The target is a PqqD family protein from Erythrobacteraceae.

Target sequence: MAMIRKAASDIIETDVDDETIIVSLESGEMFSLSGTARAIWEKLEAGMDESDLVDALTDEFEVEEEVLRADLAKFLADSREAGLIES

Starting nanobody, numbered sequentially along the chain: QVQLQESGGGLVQTGGSLRLSCKASGRTSGIDVMAWSRQAPGKQREFVASIAWRIGYSYYSGSVKGRFTVSRDNAKETVYLQMNDLKPEDSAVYYCAADEGSELFRPSDDYAYWGRGTQVTVSS

Predicted complex (target, then binder):
Amino acid sequence: MAMIRKAASDIIETDVDDETIIVSLESGEMFSLSGTARAIWEKLEAGMDESDLVDALTDEFEVEEEVLRADLAKFLADSREAGLIES
Amino acid sequence: QVQLQESGGGLVQTGGSLRLSCKASGRTSGIDVMAWSRQAPGKQREFVASIAWRIGYSYYSGSVKGRFTVSRDNAKETVYLQMNDLKPEDSAVYYCAADEGSELFRPSDDYAYWGRGTQVTVSS
Repeated sequence: MAMIRKAASDIIETDVDDETIIVSLESGEMFSLSGTARAIWEKLEAGMDESDLVDALTDEFEVEEEVLRADLAKFLADSREAGLIES
Repeated sequence: QVQLQESGGGLVQTGGSLRLSCKASGRTSGIDVMAWSRQAPGKQREFVASIAWRIGYSYYSGSVKGRFTVSRDNAKETVYLQMNDLKPEDSAVYYCAADEGSELFRPSDDYAYWGRGTQVTVSS
């Protein structure tokens, strides 16, 4: 079970127009999420494992599952490295 | 190969704004990240901002946080850097960079493709 959760106590989020802005409390670094990345981020509000996330995103977007899995894996790896999601 | 061409640089007063463009051409289907770096005379090149090519997420250095915005138009294979509230210390040659499979936070020296740069000069 690979539950993916936001590092909520380590970040500040705010919505500006159609983007979500995230600032790391520890590093002060700033991130901006739009489009598909924002949709992924919103689905993590209550936590979700990766397979459920893929299912939810393929239901929402008209995209090949294989392409989506690659894009999701990269986004999760980057987000984990940046401290936006829990290890 | 991928070729990158920056445009939009120029002279602007302190507090002003500029929008840089970087057009990618060639075999661009493999690009995963595009970035902006800058180099002032006598200084090392420094990272400014990056954006994931296929999914819309971006990262900003602390020095430009809140003042600069990176965005993309995949249909035009172009990324933009909107620079607001410009300061004299933002004066530099701004370089566009790109890579395949790179992490979003990678230092500017690690990108596989670089443009020739565009000069930004902020007068006091």

Nothing here was measured in the laboratory: the structures and the effect of each replacement are computed predictions.

## Mutant 1: positions 58 and 103

The binder takes two replacements, serine 58 to threonine in CDR2 and glutamate 103 to aspartate in CDR3. The mutant scores far below the starting design, which is kept. Originally, Ser58 forms a backbone hydrogen bond with the target's Ser32, and Glu103 lies near the target's similarly charged Glu81. The mutant has no reliably modelled binding position, so its contacts cannot be compared, and neither replacement can be blamed alone.

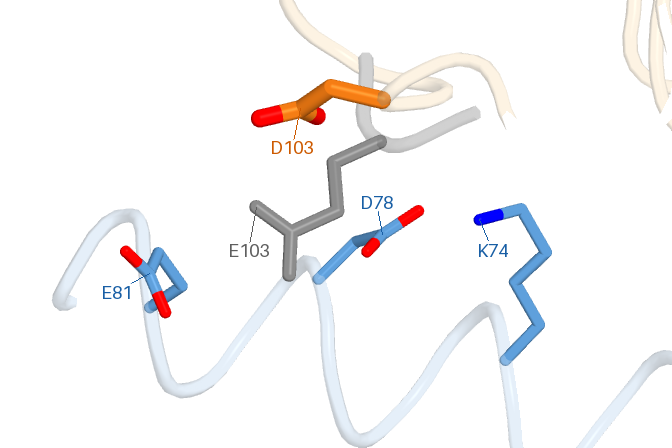
Glutamate 103 to aspartate near the target's Lys74, Asp78 and Glu81, with the old side chain gray, the new one orange and target residues blue. Only one of the repeated predictions is pictured each time, with dashes for its possible hydrogen bonds; some don't hold up in repeat predictions, and the text doesn't count them.

## Mutant 2: position 104

Replacing leucine 104 with valine in CDR3 makes predicted binding much stronger, and this becomes the best design so far. Leu104 rests against Asp78 in a target helix, whereas Val104 reaches that residue with a backbone hydrogen bond. The binder's Phe105 also gains contact with the target's Phe75 and Ser79, and the binder's Asp32 forms a salt bridge with the target's Lys74. The shorter side chain probably lets the loop settle closer to the helix.

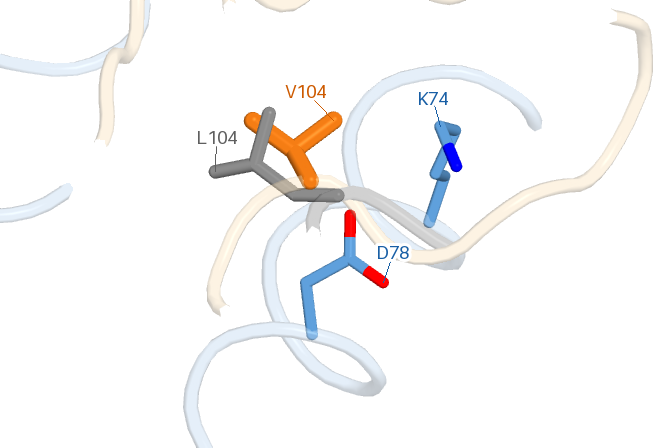
Leucine 104 to valine, with the target's Lys74 and Asp78.

## Mutant 3: positions 57 and 58

In CDR2, tyrosine 57 to leucine is paired with serine 58 to alanine. The pair is predicted to be deleterious and is dropped. Tyr57 touches the target's Ala37, Phe75 and Asp78 and hydrogen-bonds to Asp78. Leu57 keeps only Phe75 of these, adding Phe31 and Leu33, while Ala58 retains its backbone bond. The binder's Val104 also loses its bond to Asp78. Leucine may fill this hydrophobic site less well than a ring, although this mutant cannot separate the two replacements.

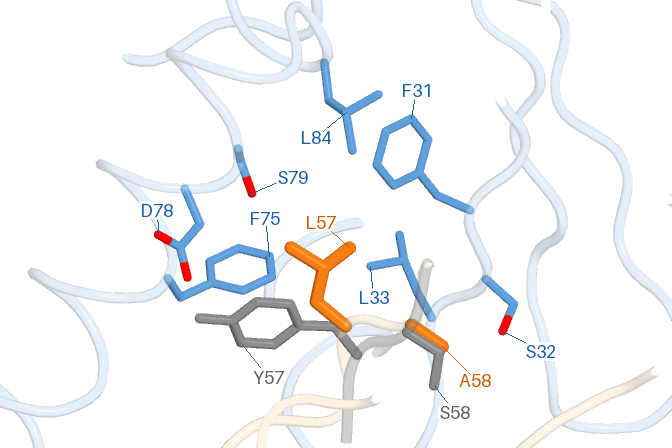
Tyrosine 57 to leucine and serine 58 to alanine, with target residues including Phe31, Ser32, Leu33, Phe75 and Asp78.

## Mutant 4: position 58

On its own, serine 58 to alanine is predicted to be neutral, and the best design so far is unchanged. The bond to the target's Ser32 runs between backbones, so it needs no hydroxyl. The salt bridge from the binder's Asp32 to the target's Lys74 disappears without evident cost. This result points to Leu57 as the likely liability in mutant 3.

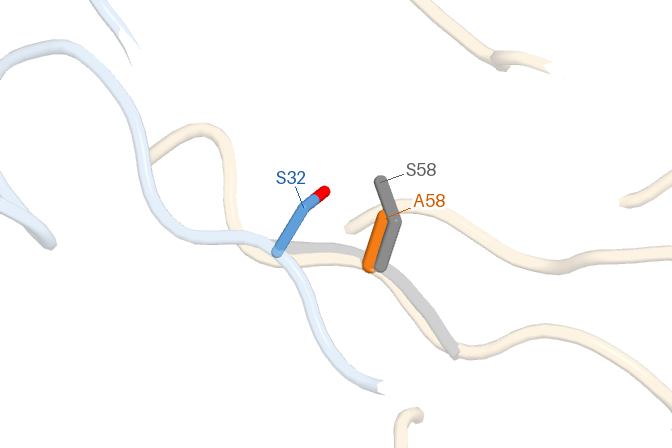
Serine 58 to alanine, with the target's Ser32.

## Mutant 5: position 105

Changing phenylalanine 105 to glutamate in CDR3 is expected to hurt greatly, and it is not kept. The ring lies against the target's Phe31, Phe75, Asp78, Ser79, Ala82 and Leu84, whereas Glu105 finds no lasting partner. A carboxylate is a poor substitute on a largely hydrophobic patch, and the target's nearby acids probably repel it.

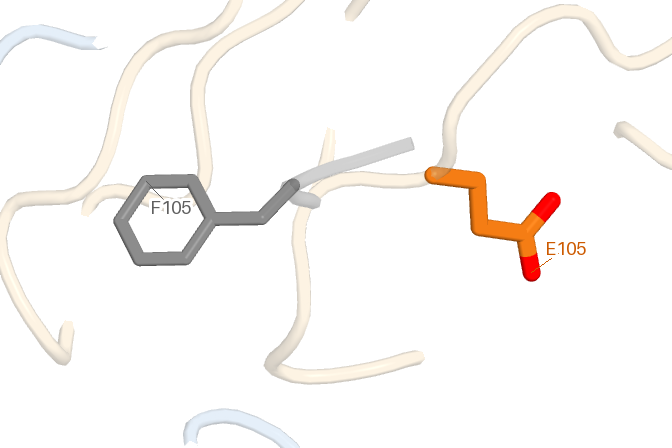
Phenylalanine 105 to glutamate, with the old binder laid onto the new pose and no target residue close enough to be drawn.

## Mutant 6: position 32

With aspartate 32 changed to glutamate in the binder's CDR1, predicted binding stays about the same, so aspartate remains. Both acids touch the target's Lys74 and form a salt bridge with it. The flexible lysine can presumably accommodate either length.

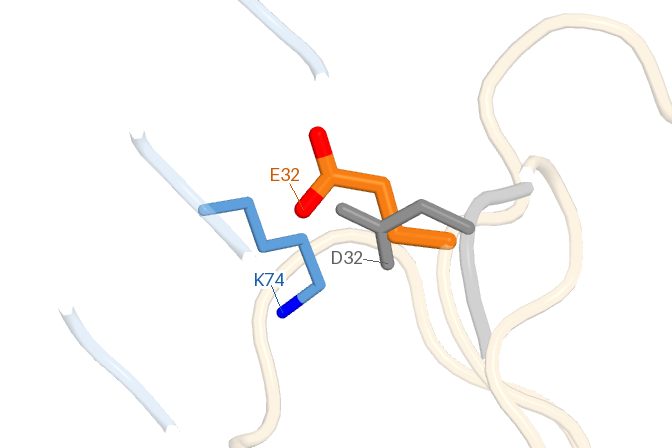
Aspartate 32 to glutamate, with the target's Lys74.

## Mutant 7: position 56

The replacement of glycine 56 with tyrosine in CDR2 scores below the best design so far and is set aside. The Gly56 backbone makes hydrogen bonds with Ser34 in a target loop. Tyr56 preserves the backbone-to-backbone bond but exchanges the other for side-chain packing. Such a close approach may leave little room for a ring, or may need a backbone shape that glycine adopts most easily.

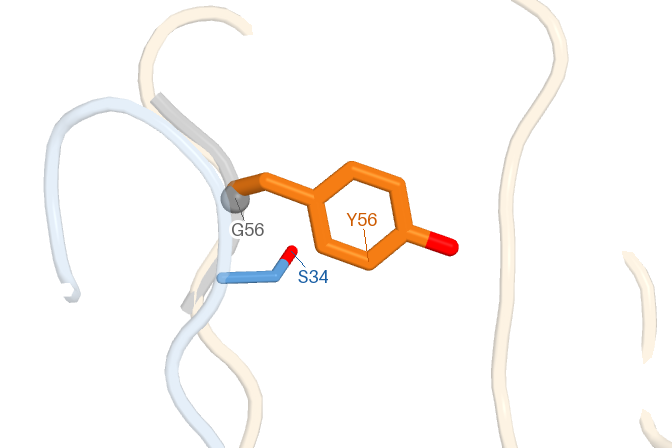
Glycine 56 to tyrosine, with the target's Ser34.

## Mutant 8: positions 57 and 58

Here tyrosine 57 to phenylalanine is combined with serine 58 to alanine. Predicted binding is stronger, and both replacements enter the best design so far. Phe57 gives up the hydrogen bond to the target's Asp78 and the contact with Ala37, but keeps its packing against Phe75 and Asp78 and adds Phe31, Leu33 and Leu84. Ala58 keeps its backbone bond, and the binder's Ile55 gains one with the target's Thr36.

Because Ala58 alone is neutral, phenylalanine probably supplies the gain. Together with the leucine result, this suggests that the site favors an aromatic ring and does not need a hydroxyl.

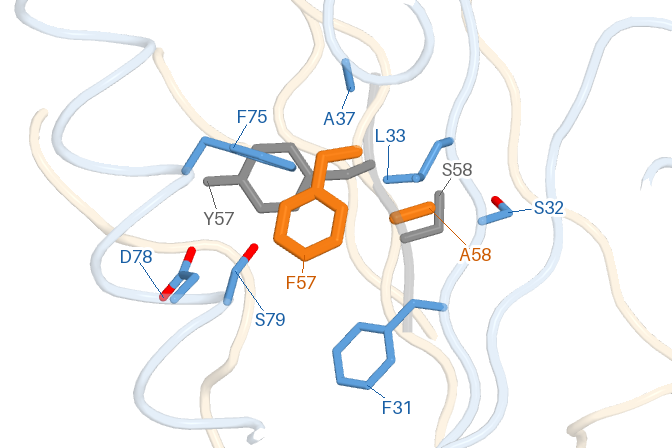
Tyrosine 57 to phenylalanine and serine 58 to alanine, with target residues including Phe31, Ser32, Leu33, Phe75 and Asp78.

## Mutant 9: position 32

Predicted binding is weaker when the binder's aspartate 32 becomes asparagine, so the acid stays. Asn32 still touches the target's Lys74 but cannot form the salt bridge, and relief from the target's similarly charged Asp71 evidently does not compensate. Since glutamate is tolerated, negative charge seems useful here. The bridge may not be the whole explanation: mutant 4 loses it harmlessly, and here the binder's Val104 also loses its bond to the target's Asp78.

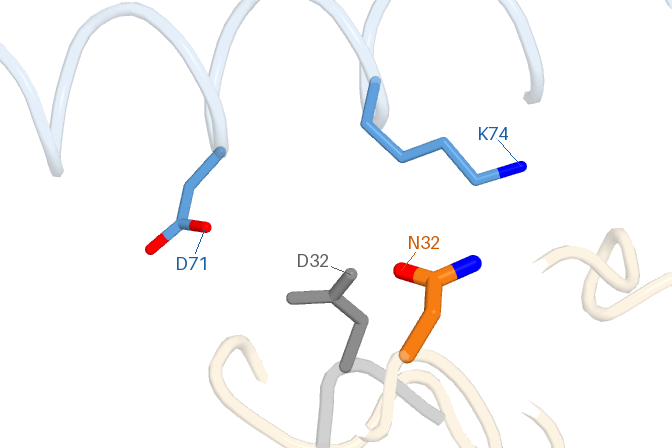
Aspartate 32 to asparagine, with the target's Asp71 and Lys74.

## Mutant 10: position 56

Glycine 56 to phenylalanine is predicted to be strongly deleterious and is discarded. The ring presses against the target's Ser34 and Gly35, leaving only the backbone-to-backbone bond to Ser34. Next door, the binder's Ile55 loses its backbone bond to the target's Thr36. As with tyrosine, added bulk appears to disturb a close backbone fit.

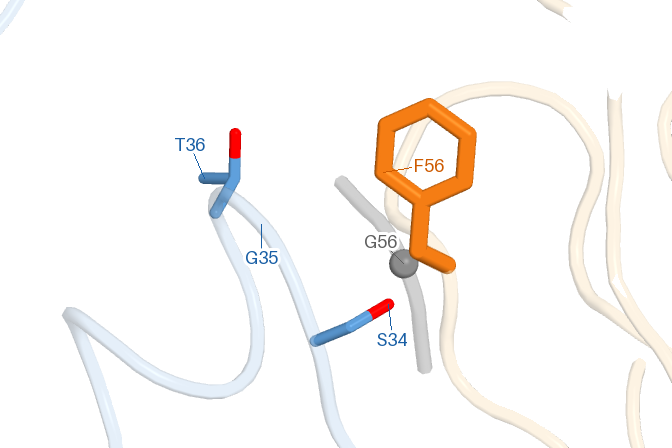
Glycine 56 to phenylalanine, with the target's Ser34, Gly35 and Thr36.

## Mutant 11: position 58

Substituting isoleucine for alanine 58 is expected to hurt, and alanine is retained. Ile58 keeps the backbone bond to the target's Ser32 and adds packing against it. On either side, however, the binder's Gly56 loses a bond to the target's Ser34, and its Tyr60 loses one to the target's Ser32. The branched side chain may gain its own contact at its neighbors' expense.

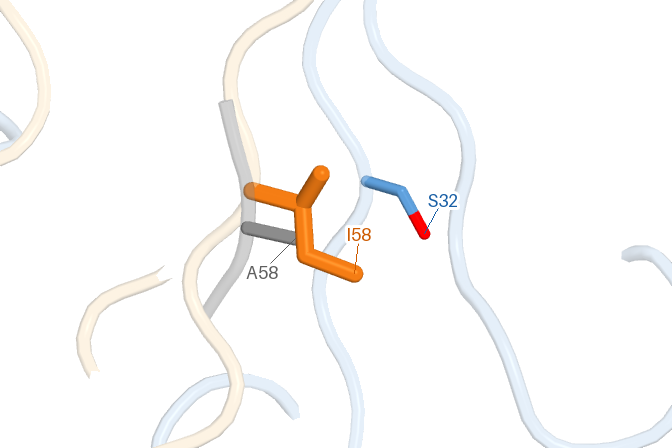
Alanine 58 to isoleucine, with the target's Ser32.

## Mutant 12: position 102

A mutant with serine 102 changed to glycine in CDR3 scores level with the best design so far, which keeps its serine. Ser102 has no persistent target contact at this stage, and Gly102 only grazes the target's Lys74. Removing the side chain therefore appears to sacrifice little.

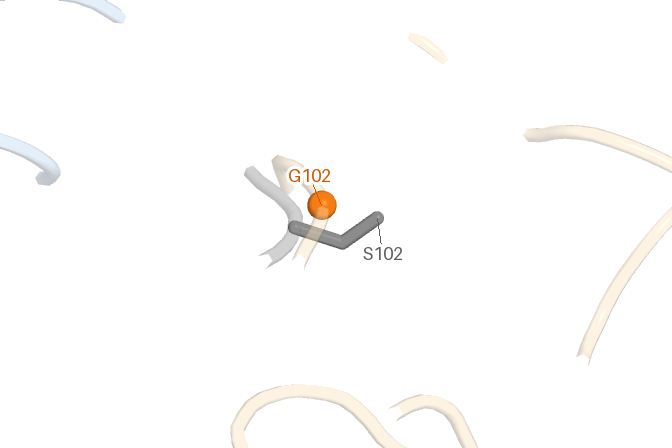
Serine 102 to glycine, with no target residue close enough to be drawn.

## Mutant 13: position 104

Valine 104 to threonine weakens predicted binding and is not carried forward. Thr104 still hydrogen-bonds to the target's Asp78, but valine's backbone bond is gone, and the binder's Phe57 loses contact with the target's Asp78 and Leu84. Threonine and valine are similar in shape, so the new hydroxyl may be drawing the loop into a less favorable arrangement.

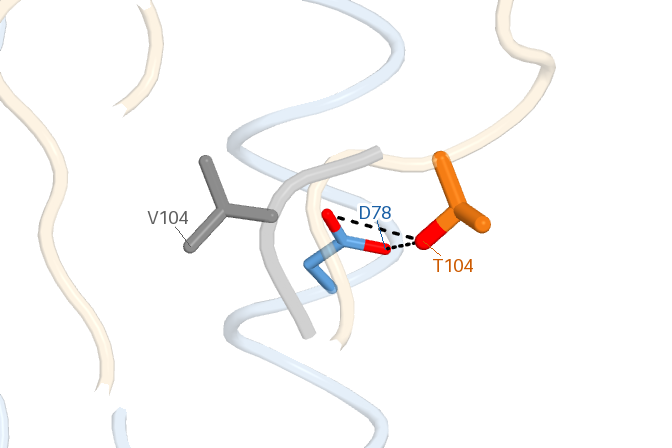
Valine 104 to threonine near the target's Asp78, with the old binder laid onto the new pose.

## Mutant 14: position 103

The replacement of glutamate 103 with arginine in CDR3 is predicted to be beneficial, giving a new best design so far. Glu103 sits near two target acids, Asp78 and Glu81. Arg103 forms salt bridges with both and lies along Lys74, Ala77 and Asp78 of the same helix. The binder's Phe105 also gains a backbone bond to Asp78. Turning repulsion into attraction is the likely source of the improvement.

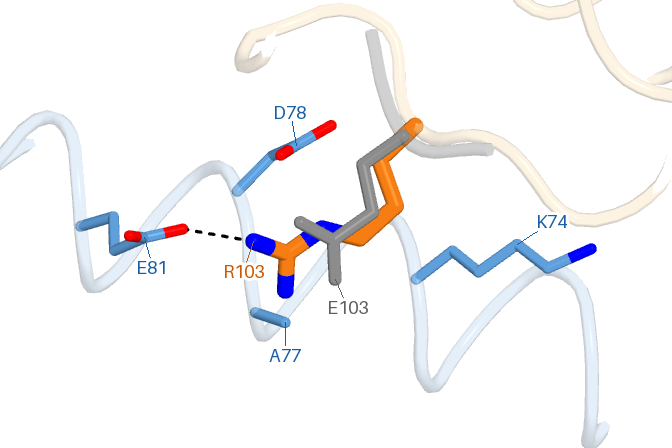
Glutamate 103 to arginine, with the target's Lys74, Ala77, Asp78 and Glu81.

## Mutant 15: position 58

When alanine 58 becomes histidine, predicted binding is much weaker, and the replacement is dropped. Like isoleucine, His58 keeps the backbone bond and adds packing against the target's Ser32. Meanwhile the binder's Phe57 loses contact with the target's Asp78, and its Arg54 with the target's Val67. These small shifts hardly account for so large a drop, but the series suggests that only small side chains fit comfortably here.

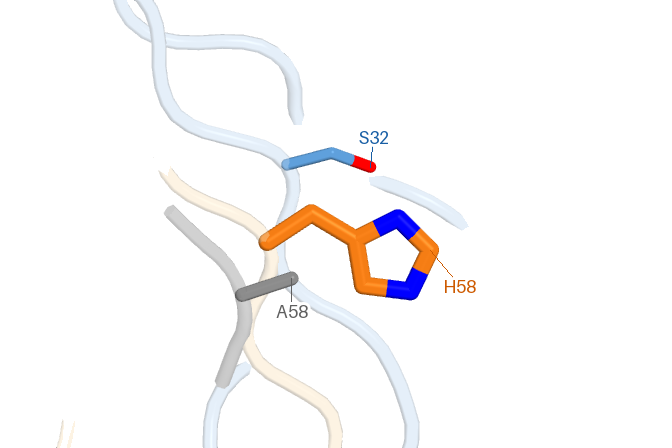
Alanine 58 to histidine, with the target's Ser32.

## Mutant 16: positions 102 and 106

Two replacements are made in CDR3, serine 102 to tryptophan and arginine 106 to phenylalanine. Together they score far below the best design so far, and neither is kept. Beforehand, Ser102 only brushes the target's Lys74, while Arg106 forms a salt bridge with the target's Glu81. No dependable complex is predicted for the mutant. Tryptophan might crowd the target helix, and phenylalanine cannot form a salt bridge, but their effects cannot be separated.

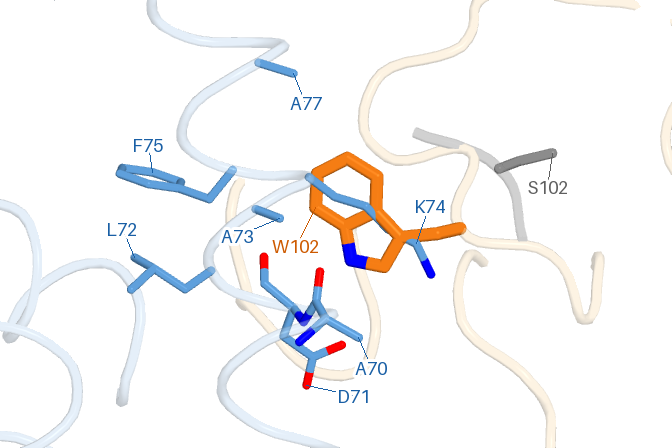
Serine 102 to tryptophan, with the mutant laid onto the earlier design's pose and target residues including Asp71, Lys74, Phe75 and Ala77.

## Mutant 17: position 55

Isoleucine 55 to glycine in CDR2 is expected to hurt severely, so isoleucine stays. Ile55 packs against the target's Thr36, Ala37, Asp71 and Phe75 and makes backbone bonds with the first two. Gly55 retains only faint contact with Thr36 and Ala37. Losing the side chain probably leaves a gap and loosens the backbone that supplies those bonds.

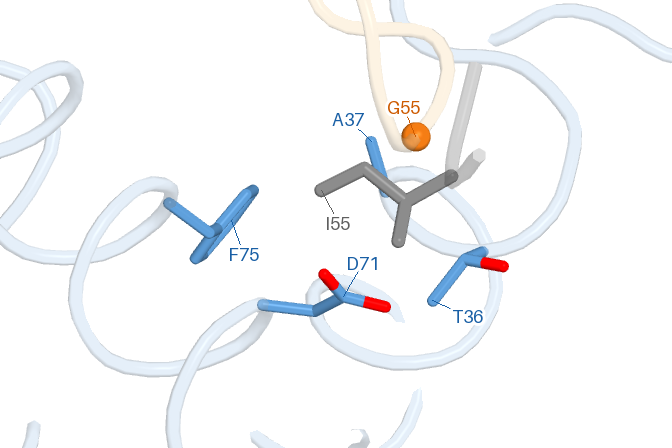
Isoleucine 55 to glycine, with the target's Thr36, Ala37, Asp71 and Phe75.

## The final design

The best design overall is mutant 14, which carries tyrosine 57 to phenylalanine, serine 58 to alanine, glutamate 103 to arginine and leucine 104 to valine. It scores far above the starting design, and its interface is predicted with confidence.

Final sequence: QVQLQESGGGLVQTGGSLRLSCKASGRTSGIDVMAWSRQAPGKQREFVASIAWRIGFAYYSGSVKGRFTVSRDNAKETVYLQMNDLKPEDSAVYYCAADEGSRVFRPSDDYAYWGRGTQVTVSS

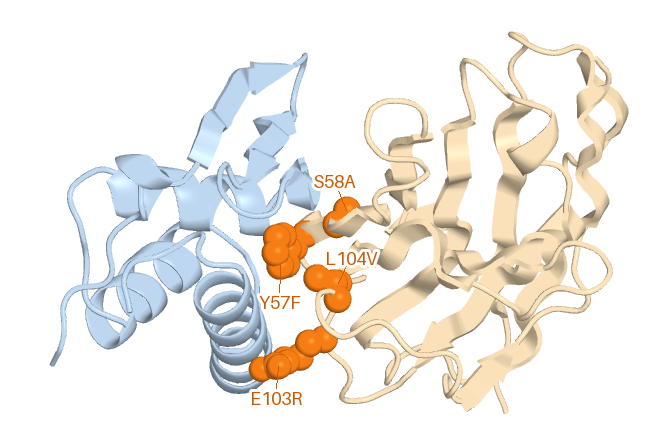
The whole final complex, with the target pale blue, the binder pale orange and the side chains that differ from the start as orange spheres.

## What the target wants from a binder

The predictions favor a binder whose backbone, from position 55 to 60, hydrogen-bonds closely along the target's Met30, Ser32, Ser34, Thr36 and Ala37. This fit appears to need glycine at binder position 56 and a small residue, alanine or serine, at 58. Bulky side chains at either position score lower even when they add contacts.

Hydrophobic side chains carry the packing. The binder's Ile55 lies against the target's Ala37 and Phe75, while its Phe57 and Phe105 cover the patch around the target's Phe31, Leu33, Ala82 and Leu84. At binder position 104, the compact, nonpolar valine is favored over leucine and threonine.

Along the target helix, the predictions favor complementary charges: an acid at binder position 32 facing Lys74, and arginine at 103 facing Asp78 and Glu81. The binder's Arg54 and Arg106 also pair with the target's Asp71 and Glu81, respectively, though neither is tested alone. Acids at binder positions 103 and 105 are best avoided, as is removing the side chain at 55 or trading the ring at 57 for leucine.